# Tuning a minibinder against an iron-molybdenum cofactor biosynthesis domain

Target sequence: MSKMKICVTTKDNGPEAKTDPHFGRCAYFMFLDTDTIQHEFVKNPYAAESQGAGVQAAQYIADQGADMLICGNPGPNAVSVMETAGIRIVKYPEMKATEAVQKFLETNDI

Starting binder sequence: SGESEEEVRERKRRVIEEAEEKIREILREEPGISGEELVKKAREFVSENIGSSPRNINLLIRVLVSFLLN

The predicted pose of the binder on its target:
């Protein structure tokens, strides 16, 4: 059985939500769990942090058990955290979250 | 290997579009359907009606259902 938990950093929490070009200061995290066939939006608690928003967001995403992240442009420290956790990073800024996930699956046989 | 990379991508896109259309059709007919039953019906449709589908079609169907149910 195929199982994956996907995180998408988004600008809002609506049905037309687009990927946020800002990683650590994105407005929302959308988590999609293919095992439960559900997705939910979580408001980014680090969006207003004065320092280290990207690293904190990366650690949060890793703690949630994400296998994959679709996002804008994470900084190198955030990338290091996510790669150490085994998270695959895909950069699709300014794309509808639904289309971004579909595009990834169209172009990869995972 | 008789297909180009672009032809493979176009075929996958068409499969995705057909699966999504079928899922929407089932939802109109059975609005209270569970996610697992919807996935099952969509997989049956793809198996019966689409001769060549992406290796990750089951994952894709679950993703489509997740977005369309919620």
């Amino acid at each position: 059985m195929s199982k994956m938990k996907i995180c998408v950093t988004t600008k809002d929490n609506g049905p037309e939500a687009k990927t946020d070009p800002h990683f650590g200061r994105c407005a929302y995290f959308m988590f999609l769990d293919t095992d439960t066939i559900q997705h939910e939006f979580v408001k980014n608690p680090y969006a207003a942090e004065s320092q280290g928003a990207g690293v904190q967001a990366a650690q949060y995403i890793a703690d949630q058990g994400a296998d994959m992240l679709i996002c804008g442009n994470p900084g190198p420290n955030a990338v290091s955290v996510m790669e150490t956790a085994g998270i695959r990073i895909v950069k699709y800024p300014e794309m509808k979250a639904t289309e971004a996930v579909q595009k990834f699956l169209e172009t990869n046989d995972i | 290997s008789g297909e180009s990379e672009e032809e493979v991508r176009e075929r996958k896109r068409r499969v995705i579009e057909e699966a999504e259309e079928k899922i929407r059709e089932i939802l109109r007919e059975e609005p209270g359907i569970s996610g697992e039953e919807l996935v099952k019906k969509a997989r049956e449709f793809v198996s019966e009606n689409i001769g060549s589908s992406p290796r990750n079609i089951n994952l894709l169907i679950r993703v489509l259902v997740s977005f369309l149910l919620n």

The target is a dinitrogenase iron-molybdenum cofactor biosynthesis domain-containing protein from Methanosarcinaceae. Its site combines strand residues (M30, L32, I37 to H39), a helix (T98 to E106) and neighbouring loops.

The 70-residue binder lays helix 3 across this surface, with L59, L60, V63 and F67 against a largely hydrophobic patch and R62 hydrogen bonding to the target's backbone. Binder helix 1 meets the acidic target residues E106 and D109, while helix 2 touches target I37.

Structures and outcomes alike are computed, not measured: each shift in binding reflects how a structure prediction model rates that variant's interface. Every round changes the template, meaning the best binder so far.

## Round 1

Changing R to K at position 13, I to F at 16, V to L at 65 and S to N at 66 is predicted to weaken binding greatly, so the starting design remains the template. Binder R13 and I16 originally meet target E106, V65 touches target I37, and S66 hydrogen bonds to target H39. The variant cannot be placed reliably. Crowding by the larger side chains is plausible, but no single change can be blamed.

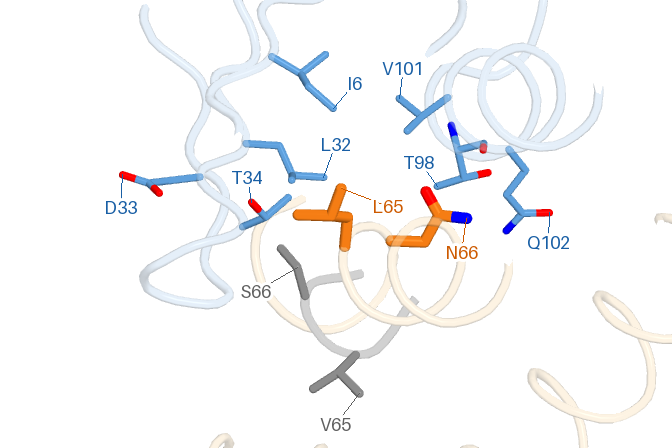
S to N at 66 and V to L at 65, overlaid on the earlier pose near target L32, D33 and T34, with old side chains gray, new ones orange and target residues blue. In every panel, a dashed line is a polar contact in that particular model; the text goes by what most predictions agree on, which may be fewer bonds.

## Round 2

With L to F at position 59 and S to A at 66, the modelled interface improves. The phenylalanine keeps leucine's contacts with target T34 and L105 and also reaches M1, M4 and I110. Alanine gives up serine's side-chain hydrogen bonds to target H39 but keeps the one made by its backbone. Broader hydrophobic packing may outweigh that loss. Both changes enter the template.

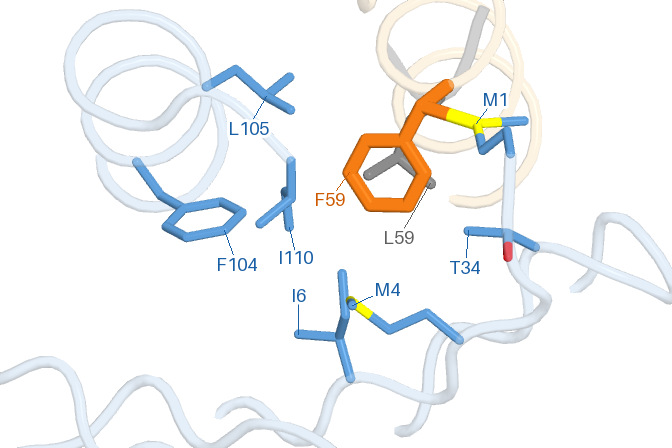
L to F at 59, among target M1, M4, T34, L105 and I110.

## Round 3

The changes are R to E at position 9, K to E at 12, I to E at 16 and L to V at 69. Predicted affinity decreases sharply, and they are discarded. In the template, binder K12 pairs with target D109, and I16 rests against target Q102, L105 and E106. No dependable pose emerges for the variant, perhaps because its new glutamates would face an already acidic surface.

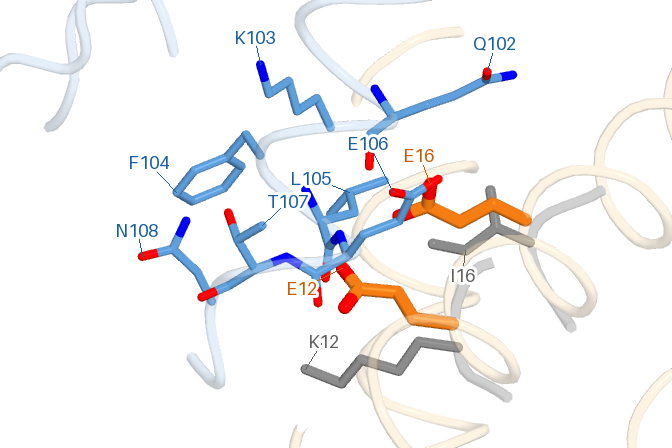
I to E at 16 and K to E at 12, overlaid on the earlier pose beside target Q102, L105, E106 and N108.

## Round 4

After G to D at position 35 and V to F at 39, the modelled interface deteriorates badly, and the template stands. Both positions keep much the same contact with target I37, yet the binder shifts, possibly to accommodate the extra bulk. Binder E20 gains a salt bridge to target K96 and binder R55 reaches target M1 and I110, while binder K12 loses its links to target N108 and D109.

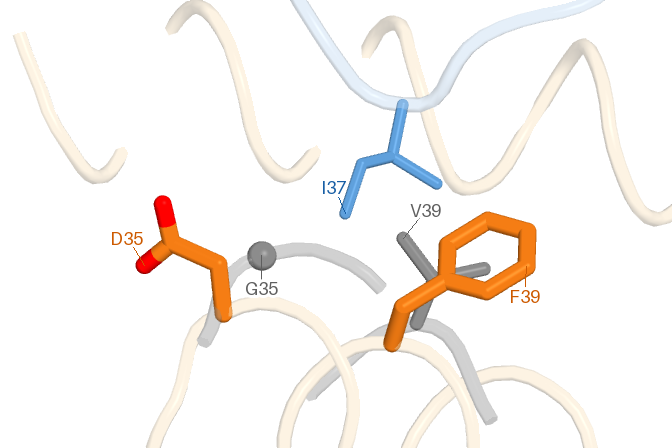
V to F at 39 and G to D at 35 near target I37, with the old binder overlaid on the new pose.

## Round 5

Pairing K to R at position 12 with E to P at 36 is predicted to weaken binding, so neither is kept. Arginine retains the salt bridge to target D109, while its hydrogen bond moves from the backbone of target N108 to that of E106. Proline touches target I37 as glutamate does. These contacts explain little, though proline's rigid backbone could disturb binder helix 2.

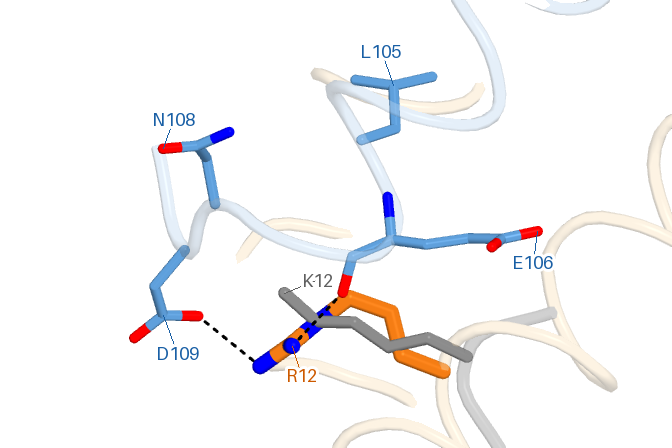
K to R at 12, beside target E106, N108 and D109.

## Round 6

F to L at position 67 comes with N to Q at 70, and predicted affinity increases. Leucine holds on to target L32, T98 and V101 but drops M30, A97 and a hydrogen bond to H39. Position 70 loses its faint contact with target H39. Meanwhile binder V63 and A66 both gain contact with target L32, suggesting that helix 3 seats more closely. The pair is carried forward.

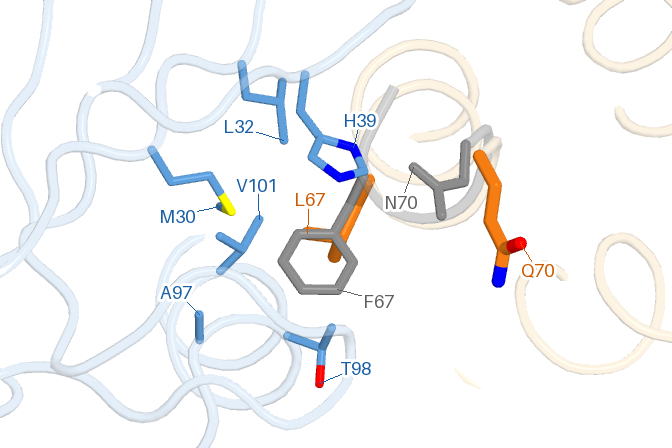
F to L at 67 and N to Q at 70, with target L32, H39, T98 and V101.

## Round 7

With R to N at position 13 and R to L at 62, predicted affinity decreases steeply, and the template is retained. Binder R13 normally lies against target E106, and binder R62 hydrogen bonds to the backbone of target T34 and D35. A leucine side chain cannot make those bonds, which may help explain why the variant has no trustworthy pose.

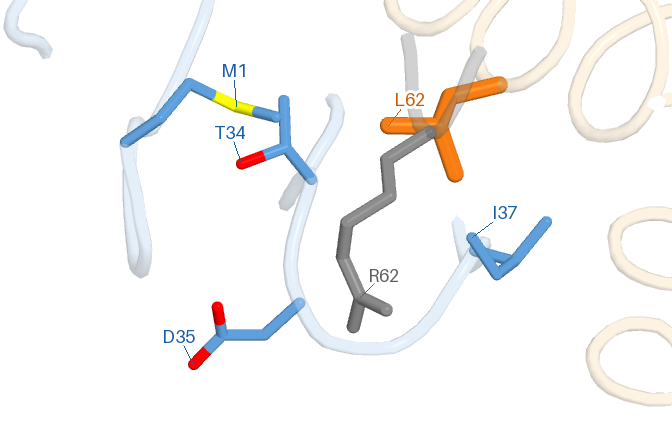
R to L at 62, near target T34, D35 and I37.

## Round 8

R to L at position 62 is now combined with V to L at 63. The modelled interface deteriorates severely, and both are dropped. Binder V63 sits against target L32, T34 and L105 in the template, where a longer side chain might not fit. The variant's placement is again uncertain, and the shared loss of binder R62 is suggestive without isolating its effect.

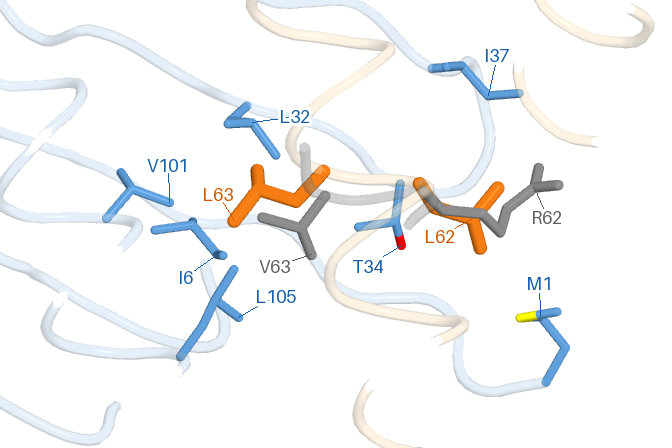
R to L at 62 and V to L at 63, overlaid on the earlier pose by target L32, T34, I37 and L105.

## Round 9

Changing R to W at position 9 and V to S at 63 is predicted to weaken binding, leaving the template as it is. The binder adopts a different pose. Tryptophan lies against target Q102, K103 and E106, whereas arginine only grazes E106 and T107. Serine trades valine's hydrophobic contacts for a hydrogen bond to target H39, probably a poor exchange at the centre of the site.

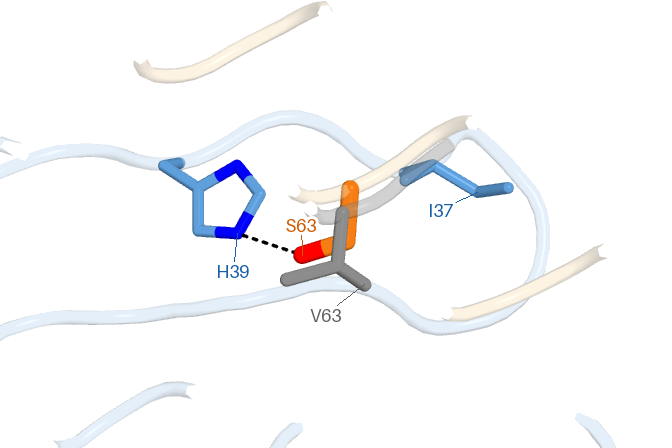
V to S at 63 near target I37 and H39, with the old binder overlaid on the new pose.

## Round 10

E to N at position 20 leaves predicted affinity essentially unchanged and is not adopted. Glutamate hydrogen bonds to target Q102, which the shorter asparagine hardly reaches. Either that bond matters little, or a new one from the backbone of binder L67 to target H39 compensates.

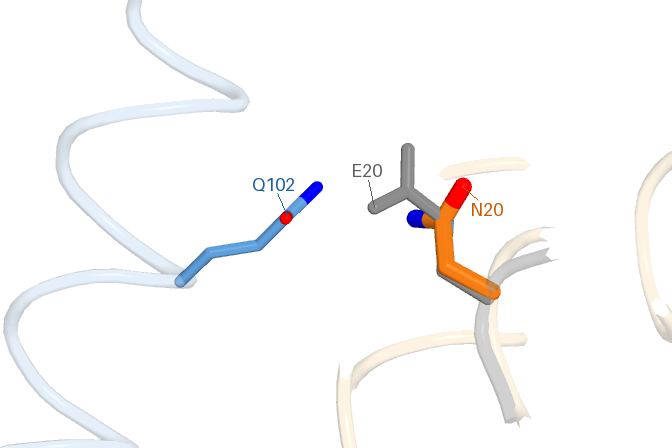
E to N at 20, beside target Q102.

## Round 11

With K to R at position 12 alone, the modelled interface holds about steady, and the template keeps lysine. Both side chains lie against target E106, and hydrogen bonding moves from the backbone of target L105 and N108 to that of E106. Either basic residue seems to serve. This points toward the proline as the problem in round 5, although the template there differs.

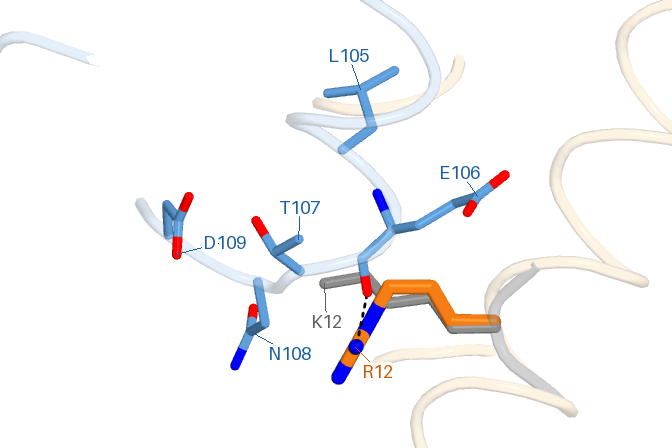
K to R at 12, along target L105 to D109.

## Round 12

This round combines E to R at position 17, E to R at 30, F to I at 59 and A to S at 66. Predicted affinity decreases greatly, and none is kept. Neither arginine makes lasting contact with the target. Isoleucine lacks the ring's reach to target M4 and I110, while serine adds hydrogen bonds to target I37 and H39 but loses L32. The pose shifts, bringing binder E20 near the like-charged target E16. New salt bridges also form, but apparently do not make up for the losses.

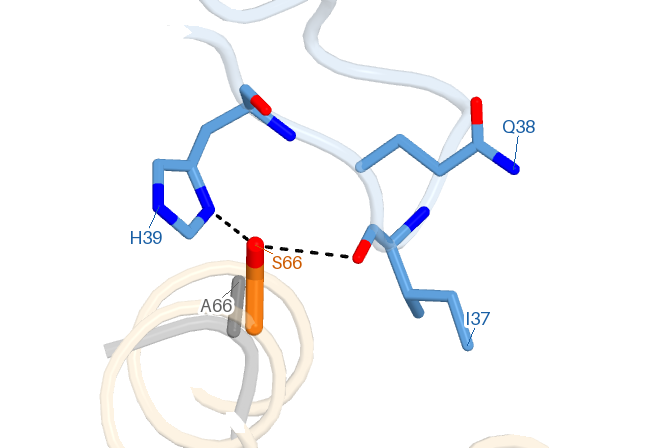
A to S at 66 by target I37, Q38 and H39, with the old binder overlaid on the new pose.

## Round 13

L to V at position 64 is predicted to weaken binding, so leucine stays. It contacts target Q102 and L105, whereas valine only brushes Q102. Binder K12 regains its salt bridge to target D109, but leucine's reach to the target helix appears to be worth more.

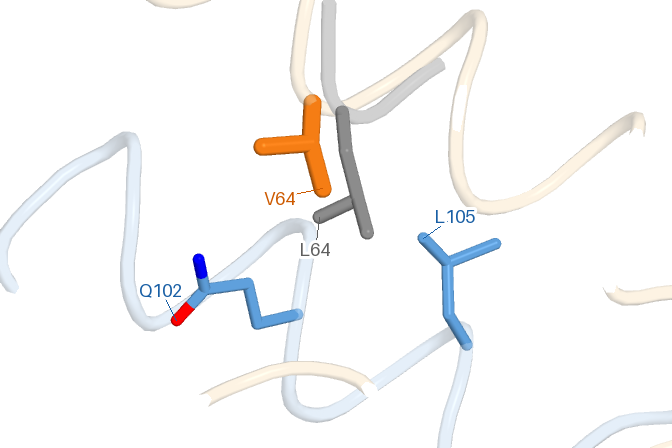
L to V at 64, facing target Q102 and L105.

## Round 14

On changing G to L at position 35, the modelled interface deteriorates, and glycine remains. Leucine makes fuller contact with target I37, but binder E36 loses that same partner and binder L64 comes away from target L105. As in round 4, added bulk on this part of helix 2 seems to displace existing contacts.

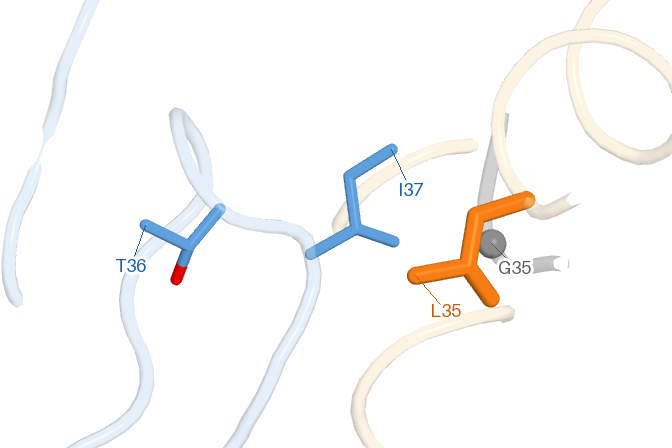
G to L at 35, next to target T36 and I37.

## Round 15

Together, R to M at position 62 and L to Y at 67 are predicted to weaken binding severely, and the template stands. Methionine touches target T34 but lacks arginine's hydrogen bonds. Tyrosine leaves target L32 and V101 for M30 and A97 and bonds to the backbone of target P15. In the shifted pose, binder I16 also loses target L105 and E106. Either change could be responsible.

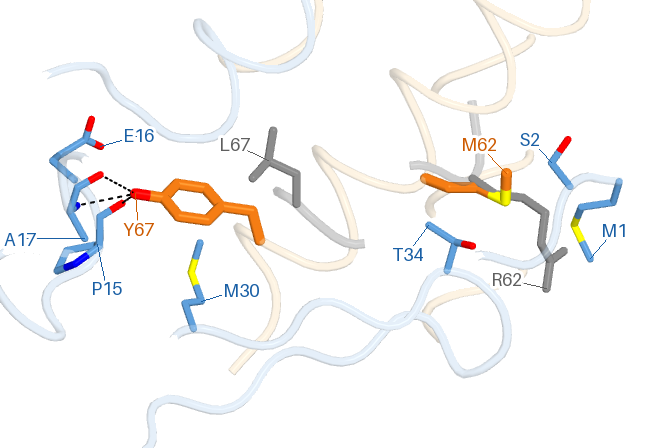
L to Y at 67 and R to M at 62, with target P15, M30 and T34.

## Round 16

The changes are V to R at position 8, K to R at 12, L to I at 60 and V to A at 65. Predicted affinity increases, and all four join the template. Binder R12 keeps lysine's contacts and adds a salt bridge to target D109, while R8 has no stable partner. Isoleucine preserves contact with target L105, and alanine largely withdraws from target I37. Because arginine at 12 is about neutral alone, the gain may come from the other changes or their combination.

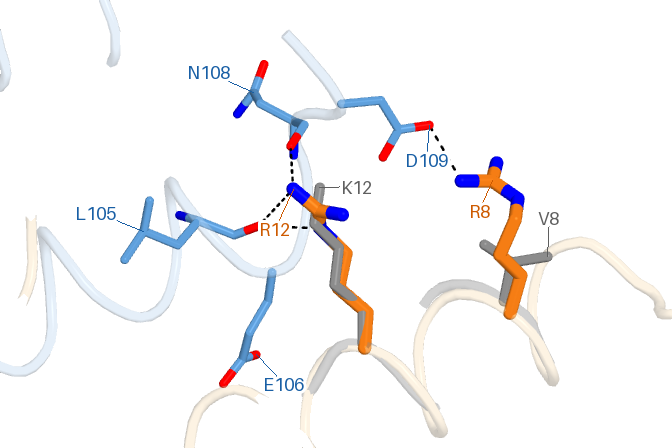
K to R at 12 and V to R at 8, with target L105, E106, N108 and D109.

## Round 17

With R to N at position 8, F to N at 59, A to F at 66 and L to W at 67, the modelled interface deteriorates drastically. The set is discarded. In the template, F59 meets target M4, F104 and L105, while binder A66 and L67 sit against the target's strands. The variant yields no reliable pose. Plausibly, asparagine is too polar for its surroundings and the large rings lack room.

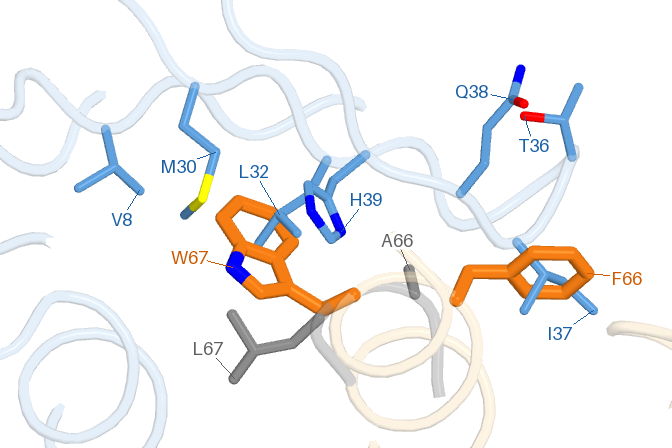
L to W at 67 and A to F at 66, overlaid on the earlier pose near target M30, L32, I37 and H39.

## Round 18

After R to D at position 12 and V to G at 63, predicted affinity decreases sharply, and neither is retained. Aspartate loses all of arginine's steady contacts, consistent with repulsion from target E106 and D109. Valine fills space against target I6, T34 and L105, whereas glycine only skims the patch and may also loosen helix 3.

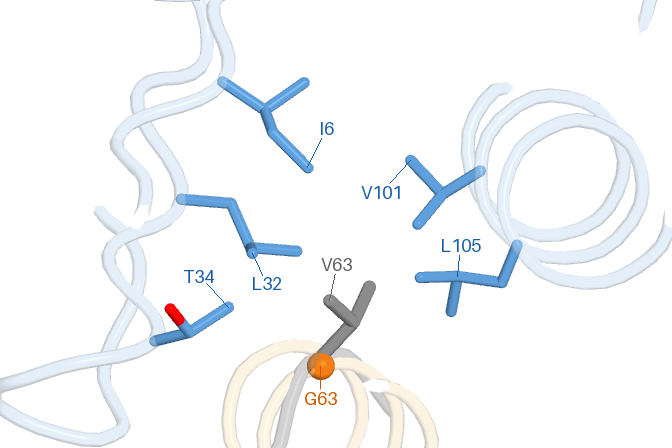
V to G at 63, among target I6, L32, T34 and L105.

## Round 19

R to L at position 11 is predicted to strengthen binding and is adopted. Neither side chain has a persistent target contact, so the effect is presumably indirect. Binder R9 gains packing and a salt bridge with target E106, and binder I16 gains contact with target Q102. Helix 1 may settle more favourably, though the contacts do not show why.

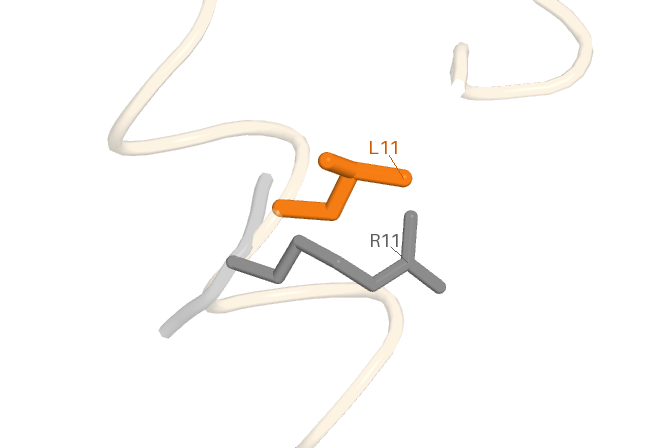
R to L at 11, with no target residue close enough to be drawn.

## The final design

The round 19 variant is the best overall, with a confidently modelled interface and far stronger predicted binding than the start. It carries the changes from rounds 2, 6, 16 and 19: R8, L11, R12, F59, I60, A65, A66, L67 and Q70.

Final binder sequence: SGESEEERRELRRRVIEEAEEKIREILREEPGISGEELVKKAREFVSENIGSSPRNINFIIRVLAALLLQ

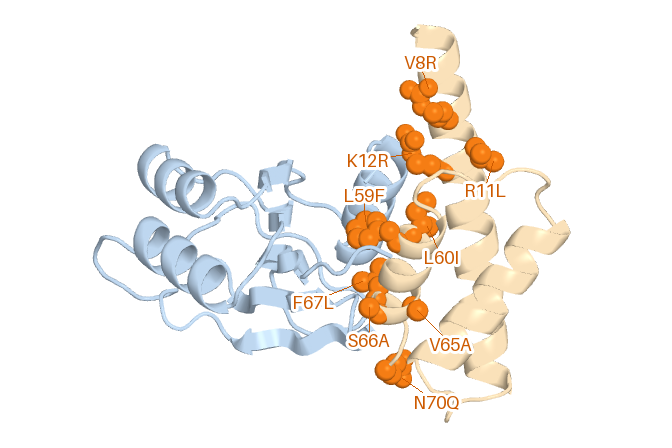
The whole final complex, with the target pale blue, the binder pale orange and side chains that differ from the start as orange spheres.

## What this target wants from a binder

The predictions favour a closely fitted hydrophobic face on binder helix 3. They prefer an aromatic ring at 59 to span target M4, F104, L105 and I110, an aliphatic residue at 60, and valine at 63 against target I6, T34 and L105. Leucine suits 64, where it reaches target Q102 and L105. A small residue at 66 and leucine at 67 fit the target's strands while their backbones bond to target H39. Of these preferences, only that at 64 is tested alone; the others are inferred from combined changes.

Around this face, the predictions favour arginine at binder position 62 for the backbone of target T34 and D35. On helix 1, they favour basic residues at 9, 12 and 13 toward the acidic region around target E106 and D109, with isoleucine at 16 against the target helix.

The modelled results argue against acidic residues at binder positions 9, 12 and 16, extra bulk at 35, 39 or 66, proline at 36, tyrosine or tryptophan at 67, and polar residues at 59 or 63. A new contact is best judged alongside those it displaces, and even a position that does not touch the target, such as 11, can alter predicted affinity.